Target, an EVE domain-containing protein from Rhodobacterales: MSRRYFWTKTWGAPGFPEHEALALSEESTRQRILKYIQPGDIVVYLTSKQKEADPKRSGRIAGAVEIAHPLREVDVEPLSDGSRPPEDYRERDGRFRWPYGIAVSRTWSFIEQESNDTLIPDHAGKGIQGAKDIHEMRPEEIDRLMPLSAIELVKGKASQELSFEDSLHRP

Starting binder, a 65-residue minibinder: MSIEDYGLSKEEIKEFRELLSKSLKLVIKRKGLSEFSEERKKEIEDNVLYIFYNNKKSGYKLRLI

In silico complex, binder last:
Amino acid sequence: MSRRYFWTKTWGAPGFPEHEALALSEESTRQRILKYIQPGDIVVYLTSKQKEADPKRSGRIAGAVEIAHPLREVDVEPLSDGSRPPEDYRERDGRFRWPYGIAVSRTWSFIEQESNDTLIPDHAGKGIQGAKDIHEMRPEEIDRLMPLSAIELVKGKASQELSFEDSLHRP
Amino acid sequence: MSIEDYGLSKEEIKEFRELLSKSLKLVIKRKGLSEFSEERKKEIEDNVLYIFYNNKKSGYKLRLI
């Protein structure tokens, strides 16, 4: 059984505060994704081109997560250690904007945050803006993803420098 | 925004510079480049700094891949 890759639209970099979840704004979206997502699936985050995003981080290949085993729903909450995401990640009552999570086991941030158009040229400027779901990646899109350099967020010390593709073969 | 604007400690600056140096070498190696343009180098620096800064309090370690 081969590993599946998806992309989704996001506002922020993976791992803030979503280090342990694929975080979603609506429960109905979570329930729809749960009907087909599997442990070990990879979800690549593509940042929105909306006006609120930092221009340098708008429309970029930002990061990725691996869906956890077992498949779990989680409540996503802000970091309790005094760290806080930017204020635009919160509603006026202080509630986090993406509280409906699916647990993840691994998280990467890409240091080569190339344009979304490089990864998914058929969807440039259209599908990403309206996407509220995850979208399975085509083989050619996966091939464009694999050589990108990234930083993985891990428990414990990392000791080797690997491509994103090579990292998928390590614990 | 510069590294000084983030308010990093001496230890954090050292860690960031080590991560940045390794990141630049890795990208050069993978892309078969002899060097970066100044614009490209600055872009990678900004991305690594952003990742480093936003993850320094997360309790996770950063592994370059």

The site combines the target's Ala150–Val154 strand, the neighboring stretch from Ser109 to Glu114, and surrounding loops. The binder lays two helices against it and pairs a short C-terminal strand with the target's. All structures and binding effects described here are computed, not measured.

What happens when the starting binder takes Ser23Asp and Ile65Leu?

Prediction: The mutant ranks lower, with no reliable pose. In the starting binder, Ser23 grazes the target's Ile111, while the terminal Ile65 rests on Trp108, Ala150 and Leu162. A charge beside Ile111 may be costly, but the two substitutions cannot be separated. The start remains the working design.

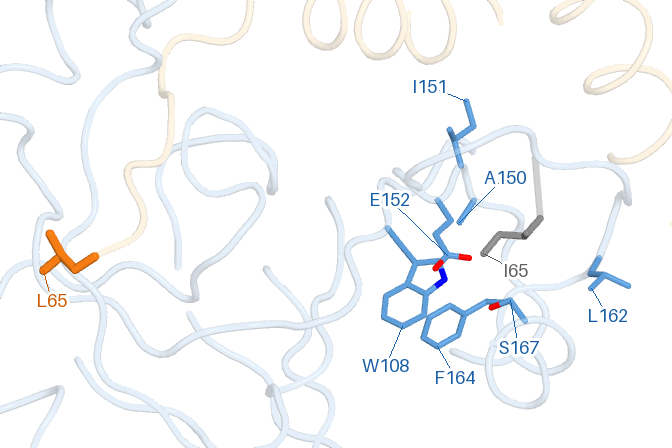
Ile65Leu, overlaid on the earlier pose near Trp108, Ala150 and Leu162, with the old side chain gray, the new one orange and target residues blue. The close-ups each come from a single predicted structure, whose polar contacts are dashed; only those that persist from model to model count as bonds in the text.

How do Lys31Arg and Ser58Arg fare?

Prediction: The predicted effect is positive, and both are carried forward. Position 31, in the first helix, keeps its salt bridge to the target's Glu112. In the second helix, Ser58 has no steady partner, whereas the longer arginine reaches the target's Leu79 and Asp81. That reach is a plausible source of the gain, though it is not tested alone.

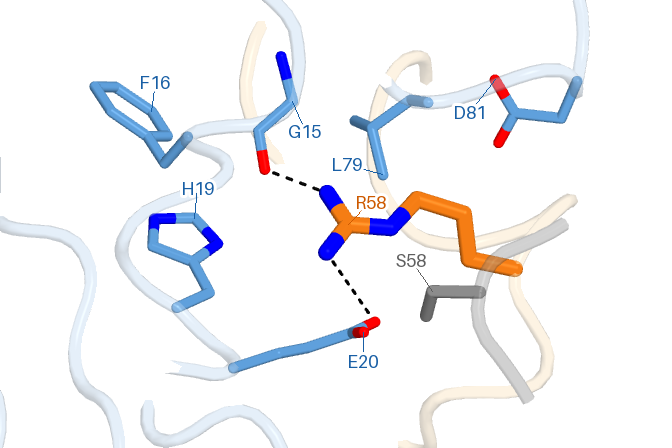
Ser58Arg with the target's Leu79 and Asp81.

What does Ile51His do in the second helix?

Prediction: It is predicted to impair binding and is dropped. Ile51 sits against the target's Ser109, Ile111 and Ile151. Histidine hydrogen-bonds to Ser109 but leaves both isoleucines, and the binder's salt bridges to Glu112 disappear too. A polar bond seems poor compensation for hydrophobic packing here.

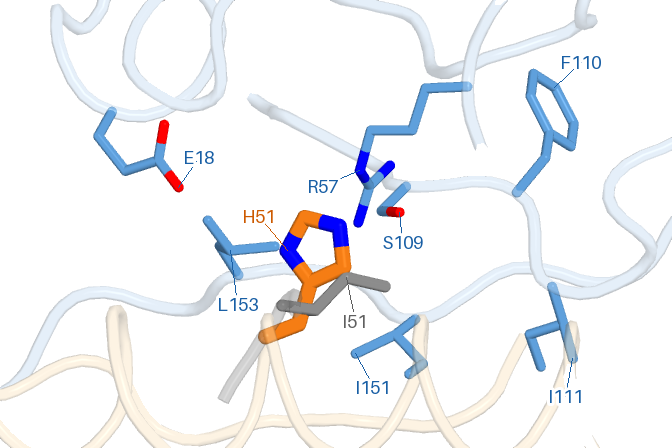
Ile51His with the target's Ser109, Ile111 and Ile151.

What about Arg30Ser with Arg63Tyr?

Prediction: The modelled interaction gets weaker, so neither is kept. In the first helix, Arg30 bonds to the target's Met146 backbone, Ser163 and Glu165; serine only brushes Ser149. In the binder's strand, Arg63 holds the target's Glu152 through both backbone and salt bridge. The pose shifts, placing Tyr63 by His19, Tyr89 and Trp98, and the strand pairing is lost.

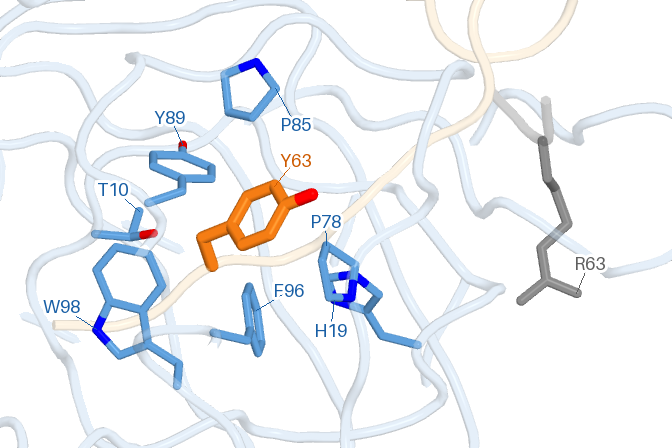
Arg63Tyr near the target's His19, Tyr89 and Trp98, with the old binder overlaid on the new pose.

Do Glu43Asp and Ile65Thr make a difference?

Prediction: Predicted binding is essentially unchanged, and the working design stays. Glu43, in the second helix, hardly meets the target's Arg60, while aspartate forms a salt bridge with Lys56. Thr65 gives up isoleucine's backbone bond to Ala150 and its packing on Ile151 and Glu152. These changes may cancel, or both may matter little.

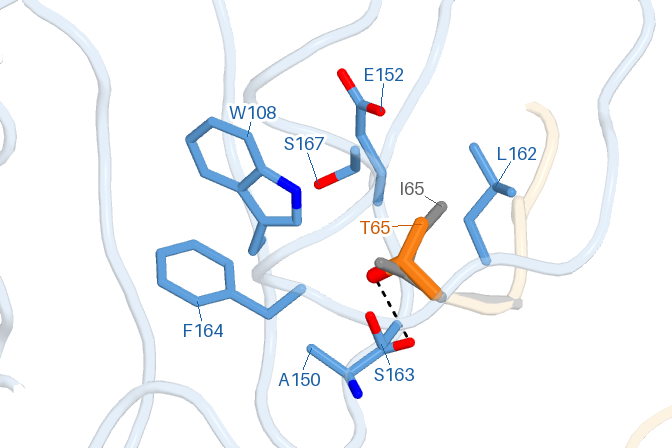
Ile65Thr with the target's Trp108, Ala150 and Glu152.

What follows from Leu26Gly in the first helix?

Prediction: The mutant ranks about level and is not adopted. Leu26 only skims the target's Ser149 and Leu162, and glycine makes no lasting contact. The side chain apparently contributes little at this stage.

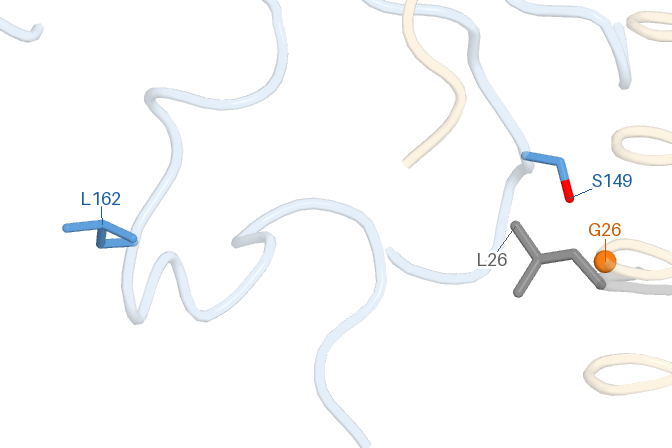
Leu26Gly with the target's Ser149 and Leu162.

How does the binder respond to Lys61Glu, Leu62Phe and Ile65Thr?

Prediction: Predicted binding is greatly improved, and all three enter the working design. Glu61 keeps the backbone pairing with the target's Val154 and may suit the nearby Lys155 and Lys157, though no salt bridge appears. Phe62 covers Leu153 as well as the Ile151 that leucine reaches, and the binder's Val48 and Leu64 also settle onto Ile151. Thr65 makes only glancing contact. Broader hydrophobic coverage is a likely explanation, but no substitution can claim sole credit.

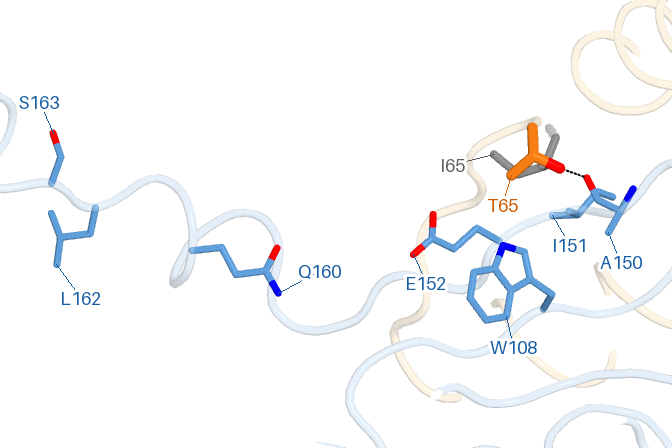
Ile65Thr with the target's Trp108, Ile151 and Glu152.

Where do Leu26Val, Arg40Phe and Lys57Leu lead?

Prediction: The mutant ranks far lower and is discarded. Phe40, in the second helix, cannot make arginine's salt bridges to the target's Glu112 and Glu114. Val26 loosens the contact with Ser149, and position 57 only grazes Asp81 either way. The binder's Val48 also leaves Ile111 and Ile151. Since position 26 tolerated glycine earlier, the lost charge pairing is the leading suspect.

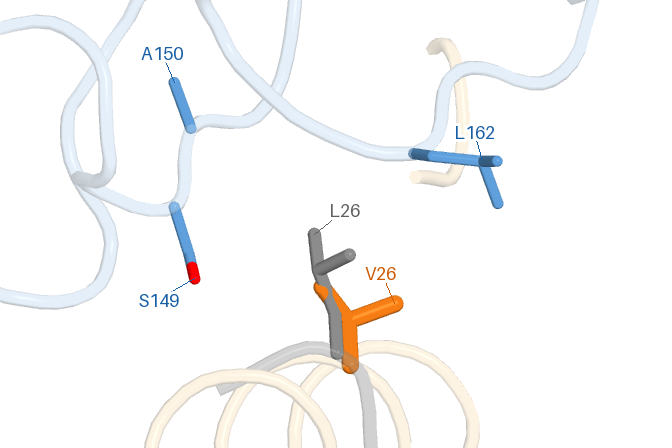
Leu26Val with the target's Ser149 and Leu162.

What is the effect of Arg30Lys and Asn55Glu?

Prediction: The predicted effect is strongly negative, and no dependable pose emerges. In the working design, which is retained, Arg30 hydrogen-bonds to the target's Met146 backbone and Asn55 lies on Leu153. Lysine offers fewer hydrogen-bonding options, and glutamate would put a charge against a hydrophobic residue; either could contribute.

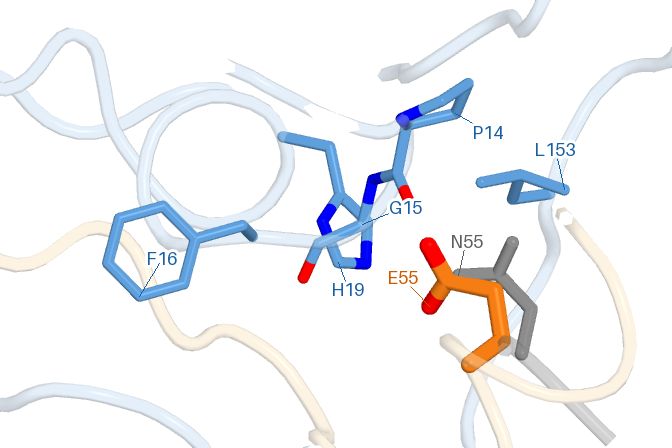
Asn55Glu, overlaid on the earlier pose near the target's Gly15, His19 and Leu153.

And Arg30Glu, Val48Ala and Tyr60Arg together?

Prediction: Predicted binding is sharply reduced, with placement too uncertain to assign new contacts, and none is kept. Glutamate cannot donate Arg30's bond to the target's Met146. Alanine shrinks the side chain covering Ile111 and Ile151. Arginine replaces the loop tyrosine that bonds to Glu20 and lies along Leu153, Val154 and Lys155. Any of these could be responsible.

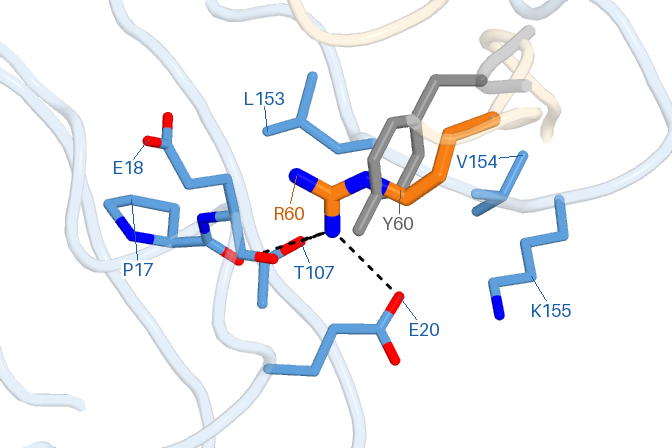
Tyr60Arg with the target's Glu20, Leu153 and Lys155.

What comes of Arg30Lys, Glu61Asp and Arg63Lys?

Prediction: The modelled interaction gets weaker, and the working design stands. Every charge is preserved. Lys30 bonds to the backbone of the target's Leu148 instead of Met146, Asp61 still pairs with Val154, and Lys63 retains the salt bridge to Glu152. Such similar contacts do not readily explain the decline.

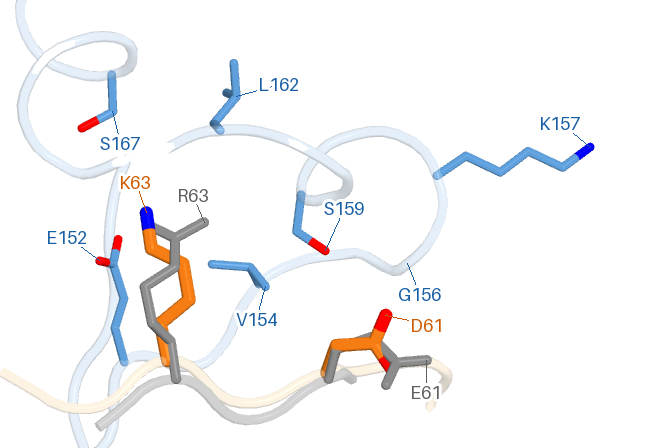
Arg63Lys and Glu61Asp with the target's Glu152, Val154 and Lys157.

How does Arg58Val fare on its own?

Prediction: It is predicted to impair binding severely and is set aside. Arginine rests on the target's Leu79, which the short valine scarcely reaches. The pose shifts, and the binder's Ile44 and Val48 come off Ile111. A long side chain here appears to help seat the second helix.

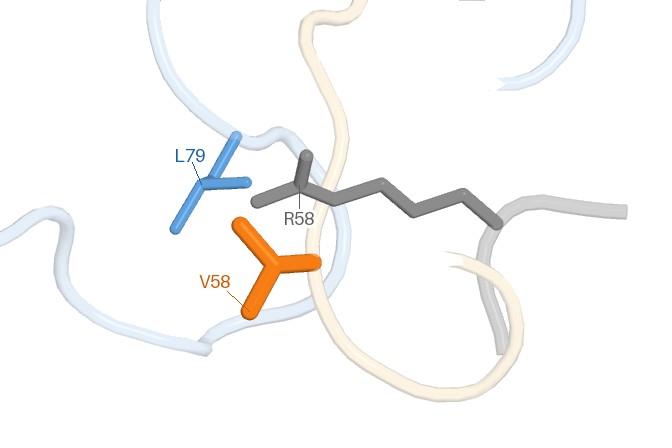
Arg58Val beside the target's Leu79, with the old binder overlaid on the new pose.

What if Arg30Glu accompanies Arg63Tyr?

Prediction: The mutant ranks much lower and goes no further. Glu30 loses the bond to the target's Met146 backbone. Tyr63 preserves the backbone pairing with Glu152 but not the salt bridge. Tyrosine also removes a positive charge near the target's Arg106, but any relief seems outweighed by the losses.

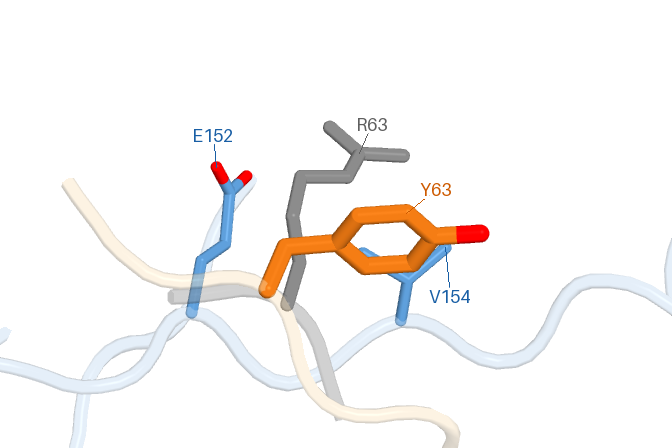
Arg63Tyr with the target's Glu152 and Val154.

What do Ile51Glu and Glu61Lys bring?

Prediction: The modelled interaction gets much weaker, so both are left behind. Glu51 gains a salt bridge to the target's Arg57 and a hydrogen bond to Ser109, but abandons Ile151. Lys61 restores the original residue and still pairs with Val154. As with histidine, polar contacts at position 51 seem not to replace the packing, although the reversal at 61 may share the blame.

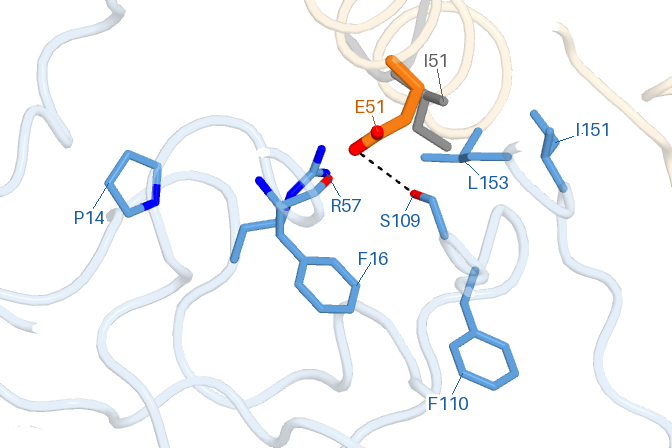
Ile51Glu with the target's Arg57, Ser109 and Ile151.

How about Asp46Glu and Tyr50Trp in the second helix?

Prediction: Predicted binding stays about the same, as does the working design. The longer Glu46 forms a salt bridge with the target's Lys56. Trp50 remains on Arg57 and trades Pro14 for Ala13, while the binder's Ile44 loses Ile111. This edge seems to accept larger residues of similar chemistry without rewarding them.

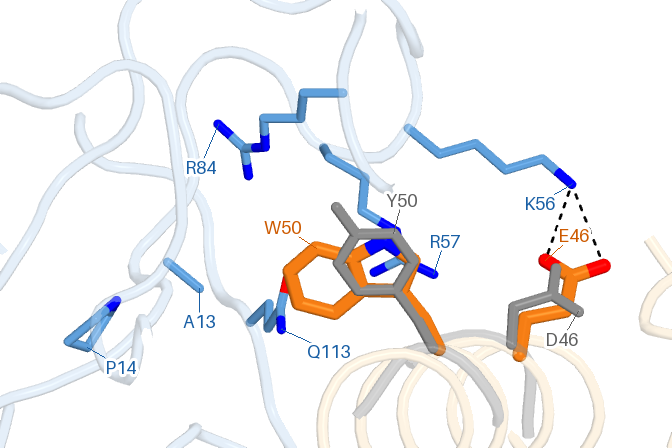
Tyr50Trp and Asp46Glu with the target's Ala13, Pro14, Lys56 and Arg57.

What does Asn54His change?

Prediction: Predicted binding is improved, and the substitution joins the working design. Asn54, in the second helix, only brushes the target's Pro14 and Ser83, while histidine packs against Pro14. The binder's Arg58, a turn away, gains a salt bridge to Asp81. A flat ring against proline plausibly steadies this end of the helix.

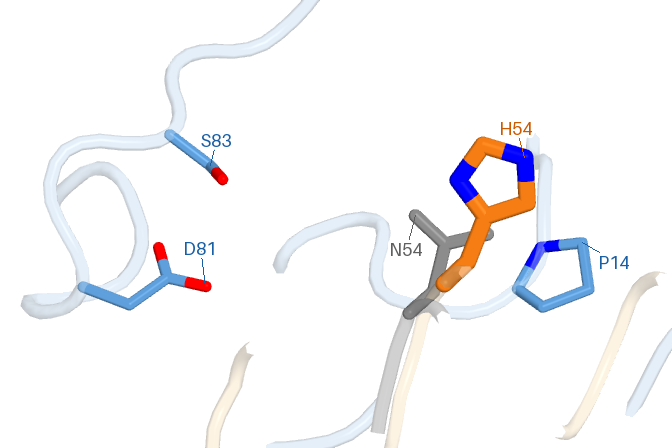
Asn54His with the target's Pro14, Asp81 and Ser83.

What happens with Ile51Met and Phe62Ser?

Prediction: The predicted effect is strongly negative, and neither is adopted. Met51 touches the target's Ser109 and Phe110 but no longer Ile151, and the small Ser62 hardly reaches Ile151 or Leu153. The binder's Ile44 and Val48 also lose Ile111. Uncovering this hydrophobic patch probably explains the fall, though each substitution's share is unknown.

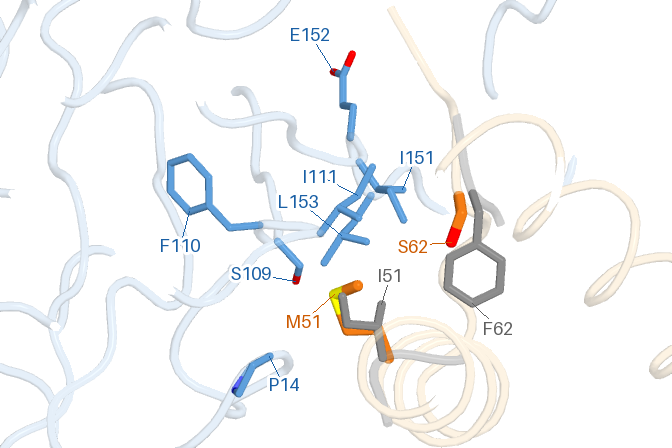
Ile51Met and Phe62Ser with the target's Ser109, Phe110, Ile151 and Leu153.

The best design overall carries Lys31Arg, Asn54His, Ser58Arg, Lys61Glu, Leu62Phe and Ile65Thr. It ranks far higher than the start, with a confidently predicted interface.

Final sequence: MSIEDYGLSKEEIKEFRELLSKSLKLVIKRRGLSEFSEERKKEIEDNVLYIFYHNKKRGYEFRLT

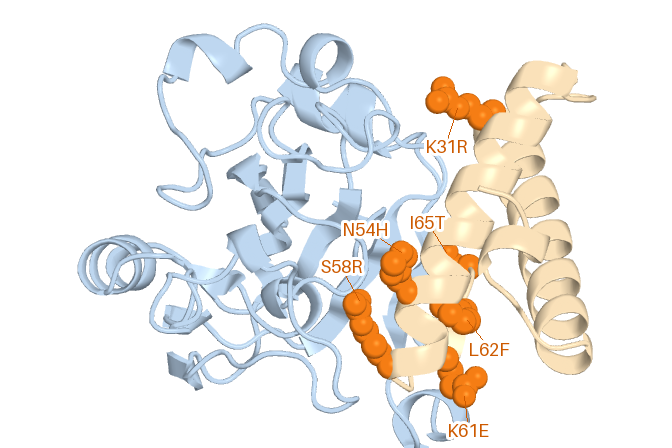
The final complex, with the target pale blue, the binder pale orange and side chains that differ from the start as orange spheres.

The predictions favor a binder that covers the target's Ile111, Ile151 and Leu153 with hydrophobic side chains, here Val48, Ile51 and Phe62. Every replacement tried at binder position 51 loses Ile151 and ranks lower, even when it adds polar bonds. Alongside this core, binder positions 61 and 63 pair through their backbones with the target's Val154 and Glu152, and Tyr60 bonds to Glu20.

Around the rim, the models favor binder arginines at 31 and 40 for the target's Glu112 and Glu114, at 63 for Glu152, and at 58 to reach Leu79 and Asp81, plus histidine at 54 against Pro14. Arg30 also looks worth keeping, although it is only ever changed alongside other residues. Binder positions 26, 43, 46, 50 and 65 appear more forgiving. The changes to avoid, by these predictions, are small or polar residues over the hydrophobic patch, a short side chain at 58, and the loss of positive charges facing the target's glutamates.